The target is a DUF7674 domain-containing protein from Pedobacter, possibly a single domain of the full protein. The site is a largely helical surface bordered by loops, mixing aromatic, aliphatic and acidic side chains.

Target sequence: MSDEDFFEDLIKSFPILKTDIEEEDRYMIYMRMEVFAGYTNKLIEENKIPEITKCFDFLESKIDLMSDTLKNALNVSYCEALLLGKNANIMAPIVRIMPTKLSIIYAEYEQYYEDICKRHLDSGQ

The binder is a nanobody (VHH), with this starting sequence: EVQLQASGGGLVQAGGSLRLSCAASRSILPLFHNGWYRQAPGKQRELVASITRFGGTDYPDSVKGRFAISRDNAENTVYLQMNSLKPEDTAVYYCNTRRGSVESFWGQGTQVTVSS

Modelled complex:
Amino acid sequence: MSDEDFFEDLIKSFPILKTDIEEEDRYMIYMRMEVFAGYTNKLIEENKIPEITKCFDFLESKIDLMSDTLKNALNVSYCEALLLGKNANIMAPIVRIMPTKLSIIYAEYEQYYEDICKRHLDSGQ
Amino acid sequence: EVQLQASGGGLVQAGGSLRLSCAASRSILPLFHNGWYRQAPGKQRELVASITRFGGTDYPDSVKGRFAISRDNAENTVYLQMNSLKPEDTAVYYCNTRRGSVESFWGQGTQVTVSS
């Protein structure tokens, strides 16, 4: 699927995002994914479990269809926004509602980020 | 507490080129994403280029194909190459570095003026 098809499908599933997604030019893949990440973070803050599940299920259904650019944005724009965002301290139970493919991607990104933090914050080498 | 220093602005004729630099006070590039923003008088600040820590880039249609963001981890510096400059590119340009949804640092602006 094209990157534009992904965001068109996103808007169909989440019409509330239409204005914010379309405000970003169609080739702004990372910024558009950040819009969706912000929406998901808002739902997590409000503890809206069914709506969070809908977000994760949407991504799960698309993972095998994503371009390399979209997969990269899933890591650095979506997973990172959850991992390092304002809800970071409550993510453990939220990860448990992720479907299988998304949960693996999130866990691998979390481990990757911990590893680079160790390498670049260790000034005592 | 990251400090960013933007430089390289100036006056250039339409069709010309400039290269902006944004030097970081410490080694940040592996942990952060970077962006260049611009603000013309009376307008809101807008993103003109971003680069993820893995090298993925975003450009708005207004600059795509003319501007290129890059980064040099060894020098802790982010660059914006601006080609085929137009009078409407005239603005103060700001660099930024960020991670997650909440941590962001901004440089001082550098003026770019494109004469017709």

Numbering runs sequentially along each chain, not by an antibody scheme. All structures and binding outcomes here are computed predictions, not assay measurements.

At the start, the binder's CDR1 lies against target E80 and the helix running from Y113 to H120. CDR2 reaches from target M28 to N72, V76 and Y109, and CDR3 meets E34, E80 and L84. Each trial mutates the baseline, meaning the best design so far.

## Trial 1: G100→K

It seems from the prediction that G100→K in CDR3 is very unfavorable to binding. The glycine's backbone hydrogen-bonds to target E80, while the lysine variant cannot be placed reliably. A positive charge might look suited to E80, but the loop may need glycine's small size or flexibility.

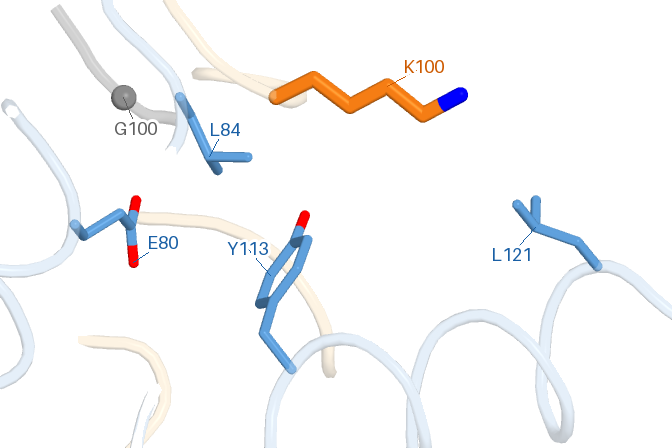
G100→K laid onto the earlier pose near target E80, L84 and Y113, with the old side chain gray, the new one orange and target residues blue. The close-ups each come from a single predicted structure, whose polar contacts are dashed; only those that persist from model to model count as bonds in the text.

## Trial 2: P30→T and Y59→F

Modelling places P30→T (CDR1) with Y59→F (CDR2) far below the baseline. P30 rests against target H120 and Y59 only grazes M28, and the variant's binding position is uncertain. Losing proline's rigidity could loosen CDR1, though either mutation may be responsible.

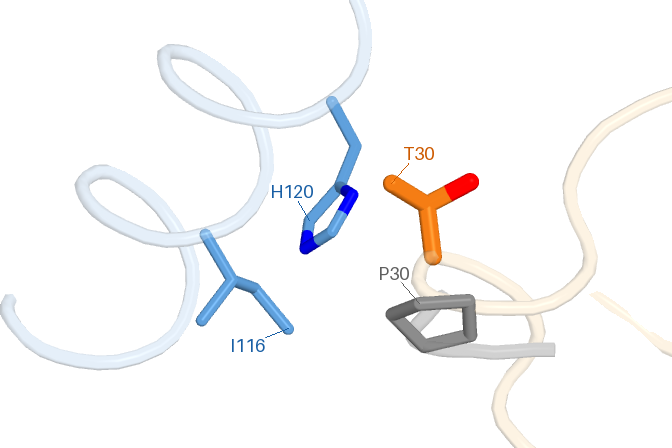
P30→T laid onto the earlier pose, beside target I116 and H120.

## Trial 3: F54→L

Computationally, the binder carrying F54→L in CDR2 binds better than the baseline. The phenylalanine touches target N72, V76, Y109 and Y112, and leucine keeps only V76 and Y112. In CDR3, hydrogen bonds from R99 to target Y113 and from G100 to E80 also go. The contacts alone do not explain the gain, but a smaller side chain may fit more comfortably. L54 is carried forward.

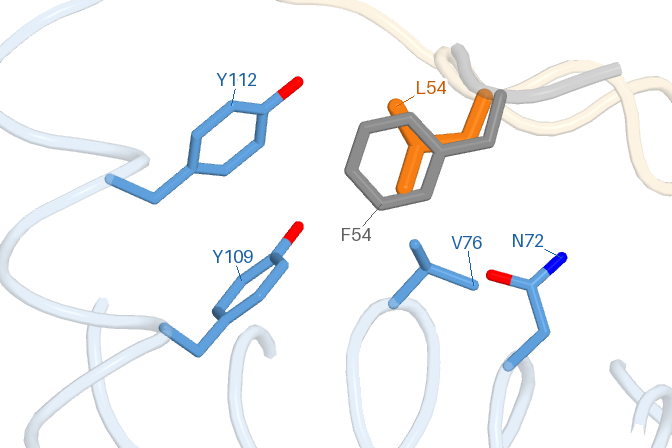
F54→L among target N72, V76, Y109 and Y112.

## Trial 4: H33→Y and L54→W

With H33→Y (CDR1) and L54→W installed, the binder is expected to prove far inferior. H33 hydrogen-bonds to target E80 and L54 sits against V76 and Y112, but the variant finds no dependable placement. Both replacements are larger, so crowding at either position is plausible.

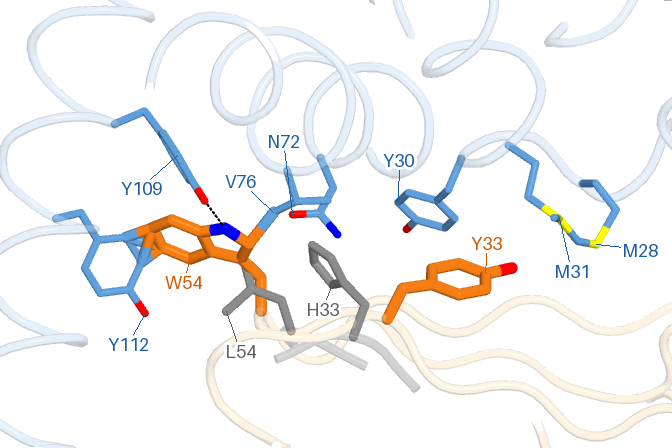
L54→W and H33→Y, with target Y30, N72, V76 and Y112.

## Trial 5: D58→E

Against the target, D58→E in CDR2 makes for a much worse predicted binder. The aspartate nestles against target M28, Y30 and M31 and hydrogen-bonds to the backbone of I29, Y30 and M31. With glutamate, the model cannot settle on a complex. The charge is unchanged, which suggests that reach matters: a short carboxylate is well suited to capping the exposed backbone amides at the start of a helix.

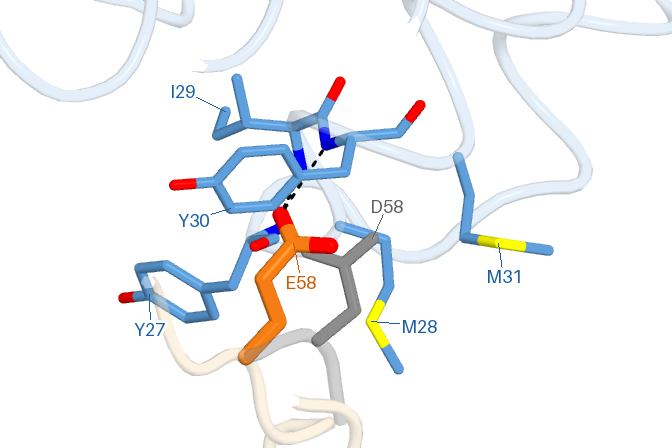
D58→E beside the target stretch from Y27 to M31.

## Trial 6: R98→Y

R98→Y in CDR3 appears unfavorable to predicted binding. The arginine forms a salt bridge with target E34. Tyrosine still touches and hydrogen-bonds to E34, but a neutral hydroxyl probably cannot make up for the lost charge pairing.

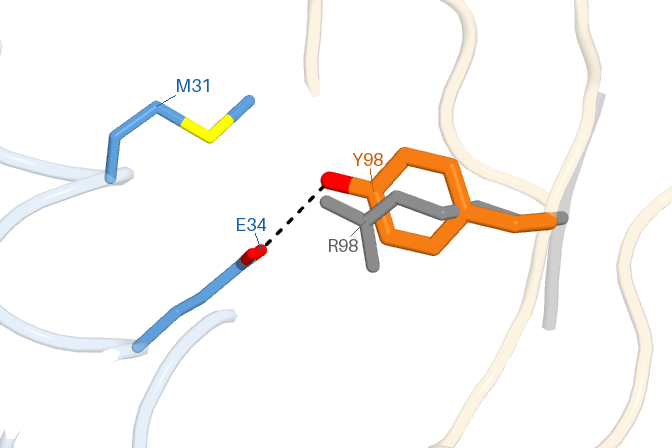
R98→Y with target M31 and E34.

## Trial 7: R26→H and D58→V

The calculation puts R26→H (CDR1) with D58→V well below the baseline, by a large margin. R26 has no lasting contact with the target, whereas D58 bonds to the backbone of I29 through M31. The variant has no trustworthy bound structure. Valine's side chain cannot accept hydrogen bonds, making it the likelier cause, although it is not tested alone.

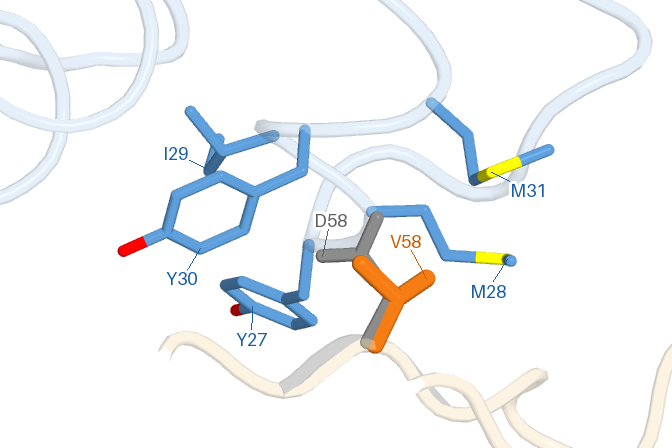
D58→V laid onto the earlier pose, next to target Y27 through M31.

## Trial 8: T52→V and V102→F

Computationally, the binder carrying T52→V (CDR2) and V102→F (CDR3) compares favorably with the baseline. V52 keeps threonine's contacts with target Y30 and V76, putting a methyl in place of a hydroxyl against these largely nonpolar neighbors. V102 only brushes target L84, while F102 lies against K86, whose long aliphatic stem can suit a ring. Binder L54 also gains contact with N72. Either mutation could supply the benefit, and both are carried forward.

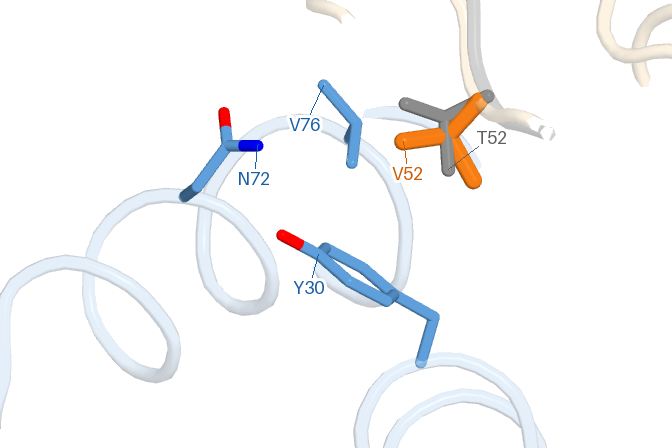
T52→V with target Y30, N72 and V76.

## Trial 9: S101→D

With S101→D installed in CDR3, the binder is predicted to prove about equivalent. The serine makes a backbone-to-backbone hydrogen bond with target L84 and touches G85. Aspartate instead bonds to the backbone of K86, and binder F102 loses its contact with that lysine. The gain and losses may roughly cancel, and S101 stays.

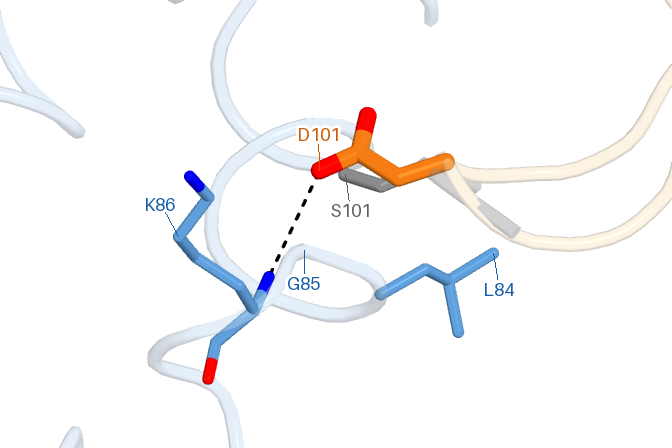
S101→D beside target L84, G85 and K86.

## Trial 10: D58→E

Against the target, D58→E, now in the baseline containing V52 and F102, makes for a worse predicted binder. This time the glutamate is placed, keeping the hydrogen bonds to the backbone of target I29 through M31 but losing the snug fit against M31. Framework residues P60 and D61 also rearrange around target D25. The longer acid can evidently make the same bonds, but it probably displaces its surroundings to do so.

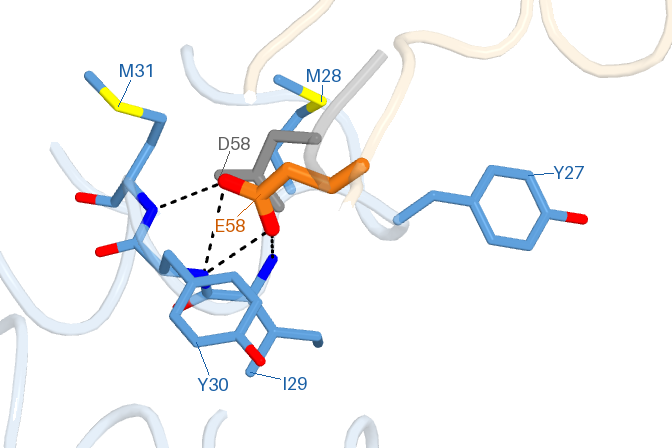
D58→E with target M28, I29, Y30 and M31.

## Trial 11: P30→Y and D58→V

In the model, P30→Y with D58→V seems strongly unfavorable to binding. The pair replaces the proline resting on target H120 and the carboxylate holding the backbone of I29 through M31, and no credible complex emerges. Both positions have featured in earlier losses, so neither can be singled out.

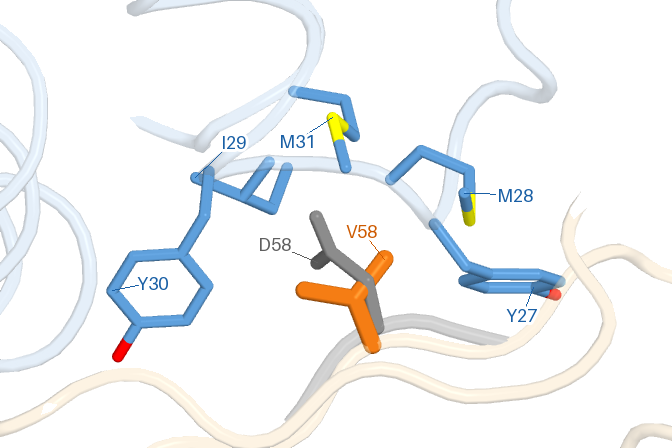
D58→V laid onto the earlier pose, alongside target M28 through M31.

## Trial 12: H33→P and R53→S

Modelling ranks H33→P with R53→S (CDR2) far below the baseline. H33 hydrogen-bonds to target E80, while R53 forms a salt bridge with E80, bonds to Y109 and leans on Y113. Proline hardly reaches E34 or E80, and serine keeps only a hydrogen bond to E80. Together they thin out the polar network around that glutamate, which likely outweighs new contacts from binder F32 and F102 to target L84 and G85.

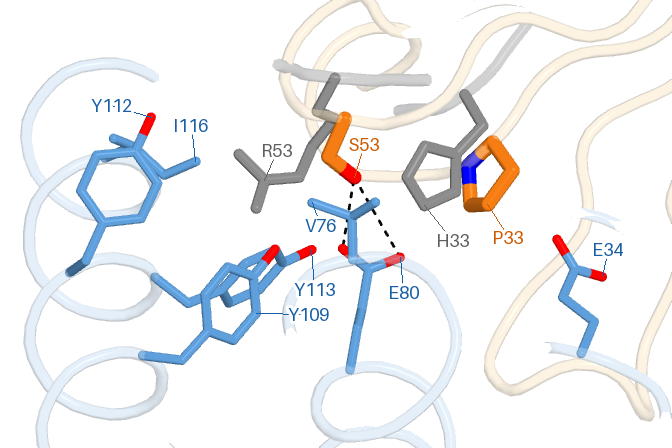
R53→S and H33→P, with target E34, E80, Y109 and Y113.

## Trial 13: L54→N

Computationally, the binder carrying L54→N binds more favorably than the baseline. Leucine touches target N72, V76 and Y112. Asparagine gives up that packing for a hydrogen bond to N72, and neighboring R53 gains contact with Y112. As in trial 3, reducing hydrophobic bulk here accompanies a gain, perhaps because a compact amide both matches N72 and leaves room for the arginine. N54 is carried forward.

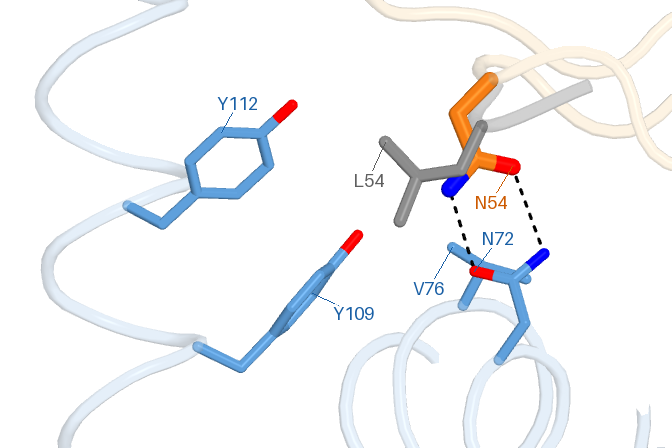
L54→N among target N72, V76, Y109 and Y112.

## Trial 14: L31→Y

With L31→Y installed in CDR1, the binder is expected to prove markedly inferior. Leucine fits among target Y113, I116, C117 and H120, and its backbone hydrogen-bonds to Y113. Tyrosine retains only I116 and H120, and binder S101 loses its hold on target L84 and G85. The ring may be too large to seat against this helix, with effects spreading to CDR3.

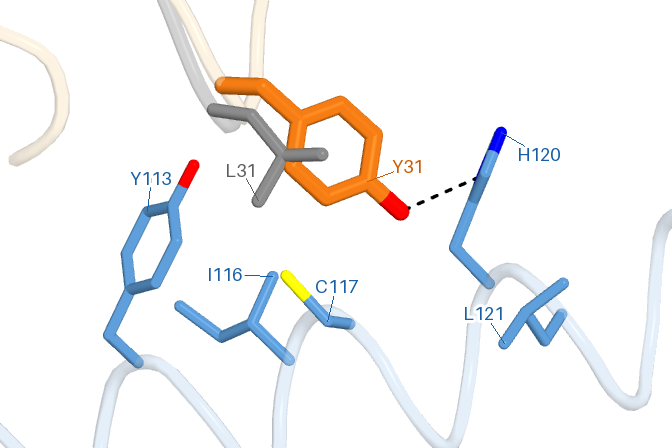
L31→Y against target Y113, I116, C117 and H120.

## Trial 15: R53→Y

Against the target, R53→Y makes for a far worse predicted binder. Besides its salt bridge with target E80, the arginine hydrogen-bonds to Y109 and Y112 and lies along Y112, Y113 and I116. Tyrosine touches V76, Y109 and Y112 but makes none of those polar links. CDR1 shifts too, with L31 losing its bond to Y113 and its contact with C117. Aromatic packing seems a poor substitute for a long, charged hydrogen-bond donor.

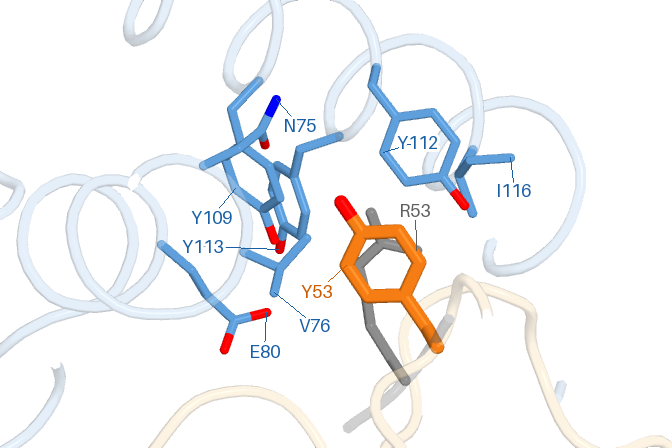
R53→Y with target V76, E80, Y109, Y112 and Y113.

## Trial 16: R98→Y and S101→N

It seems that R98→Y with S101→N is unfavorable to modelled binding. The salt bridge to target E34 gives way to glancing contacts with M31 and E34. S101's links to target L84, G85 and the K86 backbone are replaced by asparagine's contact with A81. R98→Y is already a loss alone in trial 6, so the asparagine's share is unclear.

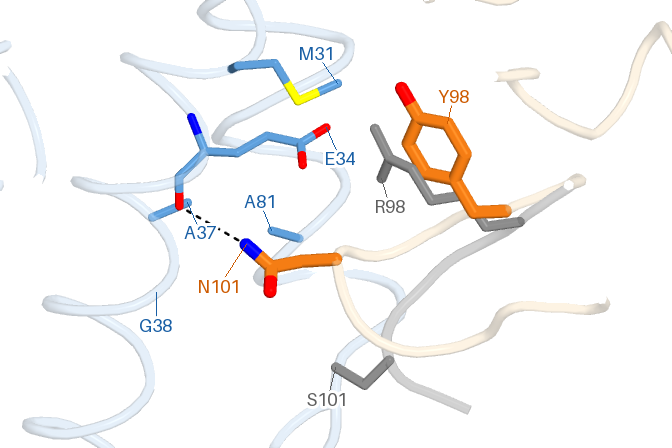
S101→N and R98→Y, with the old binder laid onto the new pose, near target M31, E34 and A81.

## Trial 17: G100→E and S101→V

The prediction places G100→E with S101→V far below the baseline. G100 only skims target L84, and glutamate finds no steady partner. V101 touches A81 in place of serine's contacts with L84 through K86, and binder L31 loses its bond to Y113. An acid near target E80 may be repelled, but the lysine result in trial 1 suggests that adding a long side chain at position 100 is itself a problem. Valine may also contribute.

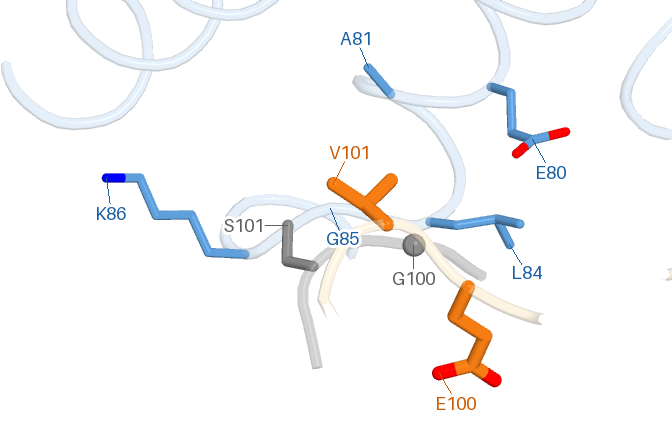
S101→V and G100→E, with target E80, A81 and L84 through K86.

## The best design

The best design comes from trial 13 and differs from the start by T52→V, F54→N and V102→F. It is predicted to bind far better than the starting nanobody, with a confidently modelled interface.

Final sequence: EVQLQASGGGLVQAGGSLRLSCAASRSILPLFHNGWYRQAPGKQRELVASIVRNGGTDYPDSVKGRFAISRDNAENTVYLQMNSLKPEDTAVYYCNTRRGSFESFWGQGTQVTVSS

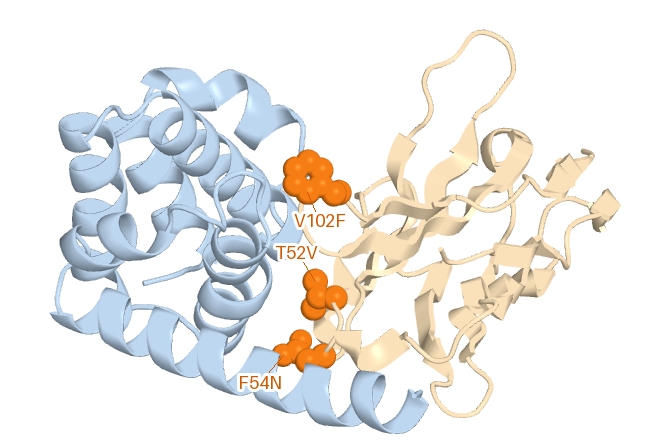
The final complex, with the target pale blue, the binder pale orange and the side chains that differ from the start as orange spheres.

## What the target wants from a binder

The predictions favor polar anchors of the appropriate length and charge. Binder position 58 suits aspartate, which holds the backbone of target I29 through M31 better than the longer glutamate. Position 53 suits arginine, linking target E80 to the tyrosines of the neighboring helix, and position 98 suits another arginine opposite E34. H33 also bonds to E80, though it is never changed alone.

Around these anchors, the modelled interface favors modest side chains: leucine at 31 against target Y113 through H120, and asparagine at 54 facing N72. Valine at 52, against target Y30 and V76, and phenylalanine at 102, against K86, are supported as a pair. Position 101 accepts serine or aspartate, both able to bond to the target backbone around L84 to K86. Glycine at 100 is worth keeping, as is proline at 30, on weaker evidence from paired mutations.

The predictions disfavor aromatic rings at 31, 53, 54 and 98, long charged residues at 100, and replacing D58. Extra contact does not reliably improve predicted binding at this site, and position 54 does best with a small polar residue that touches less of the target.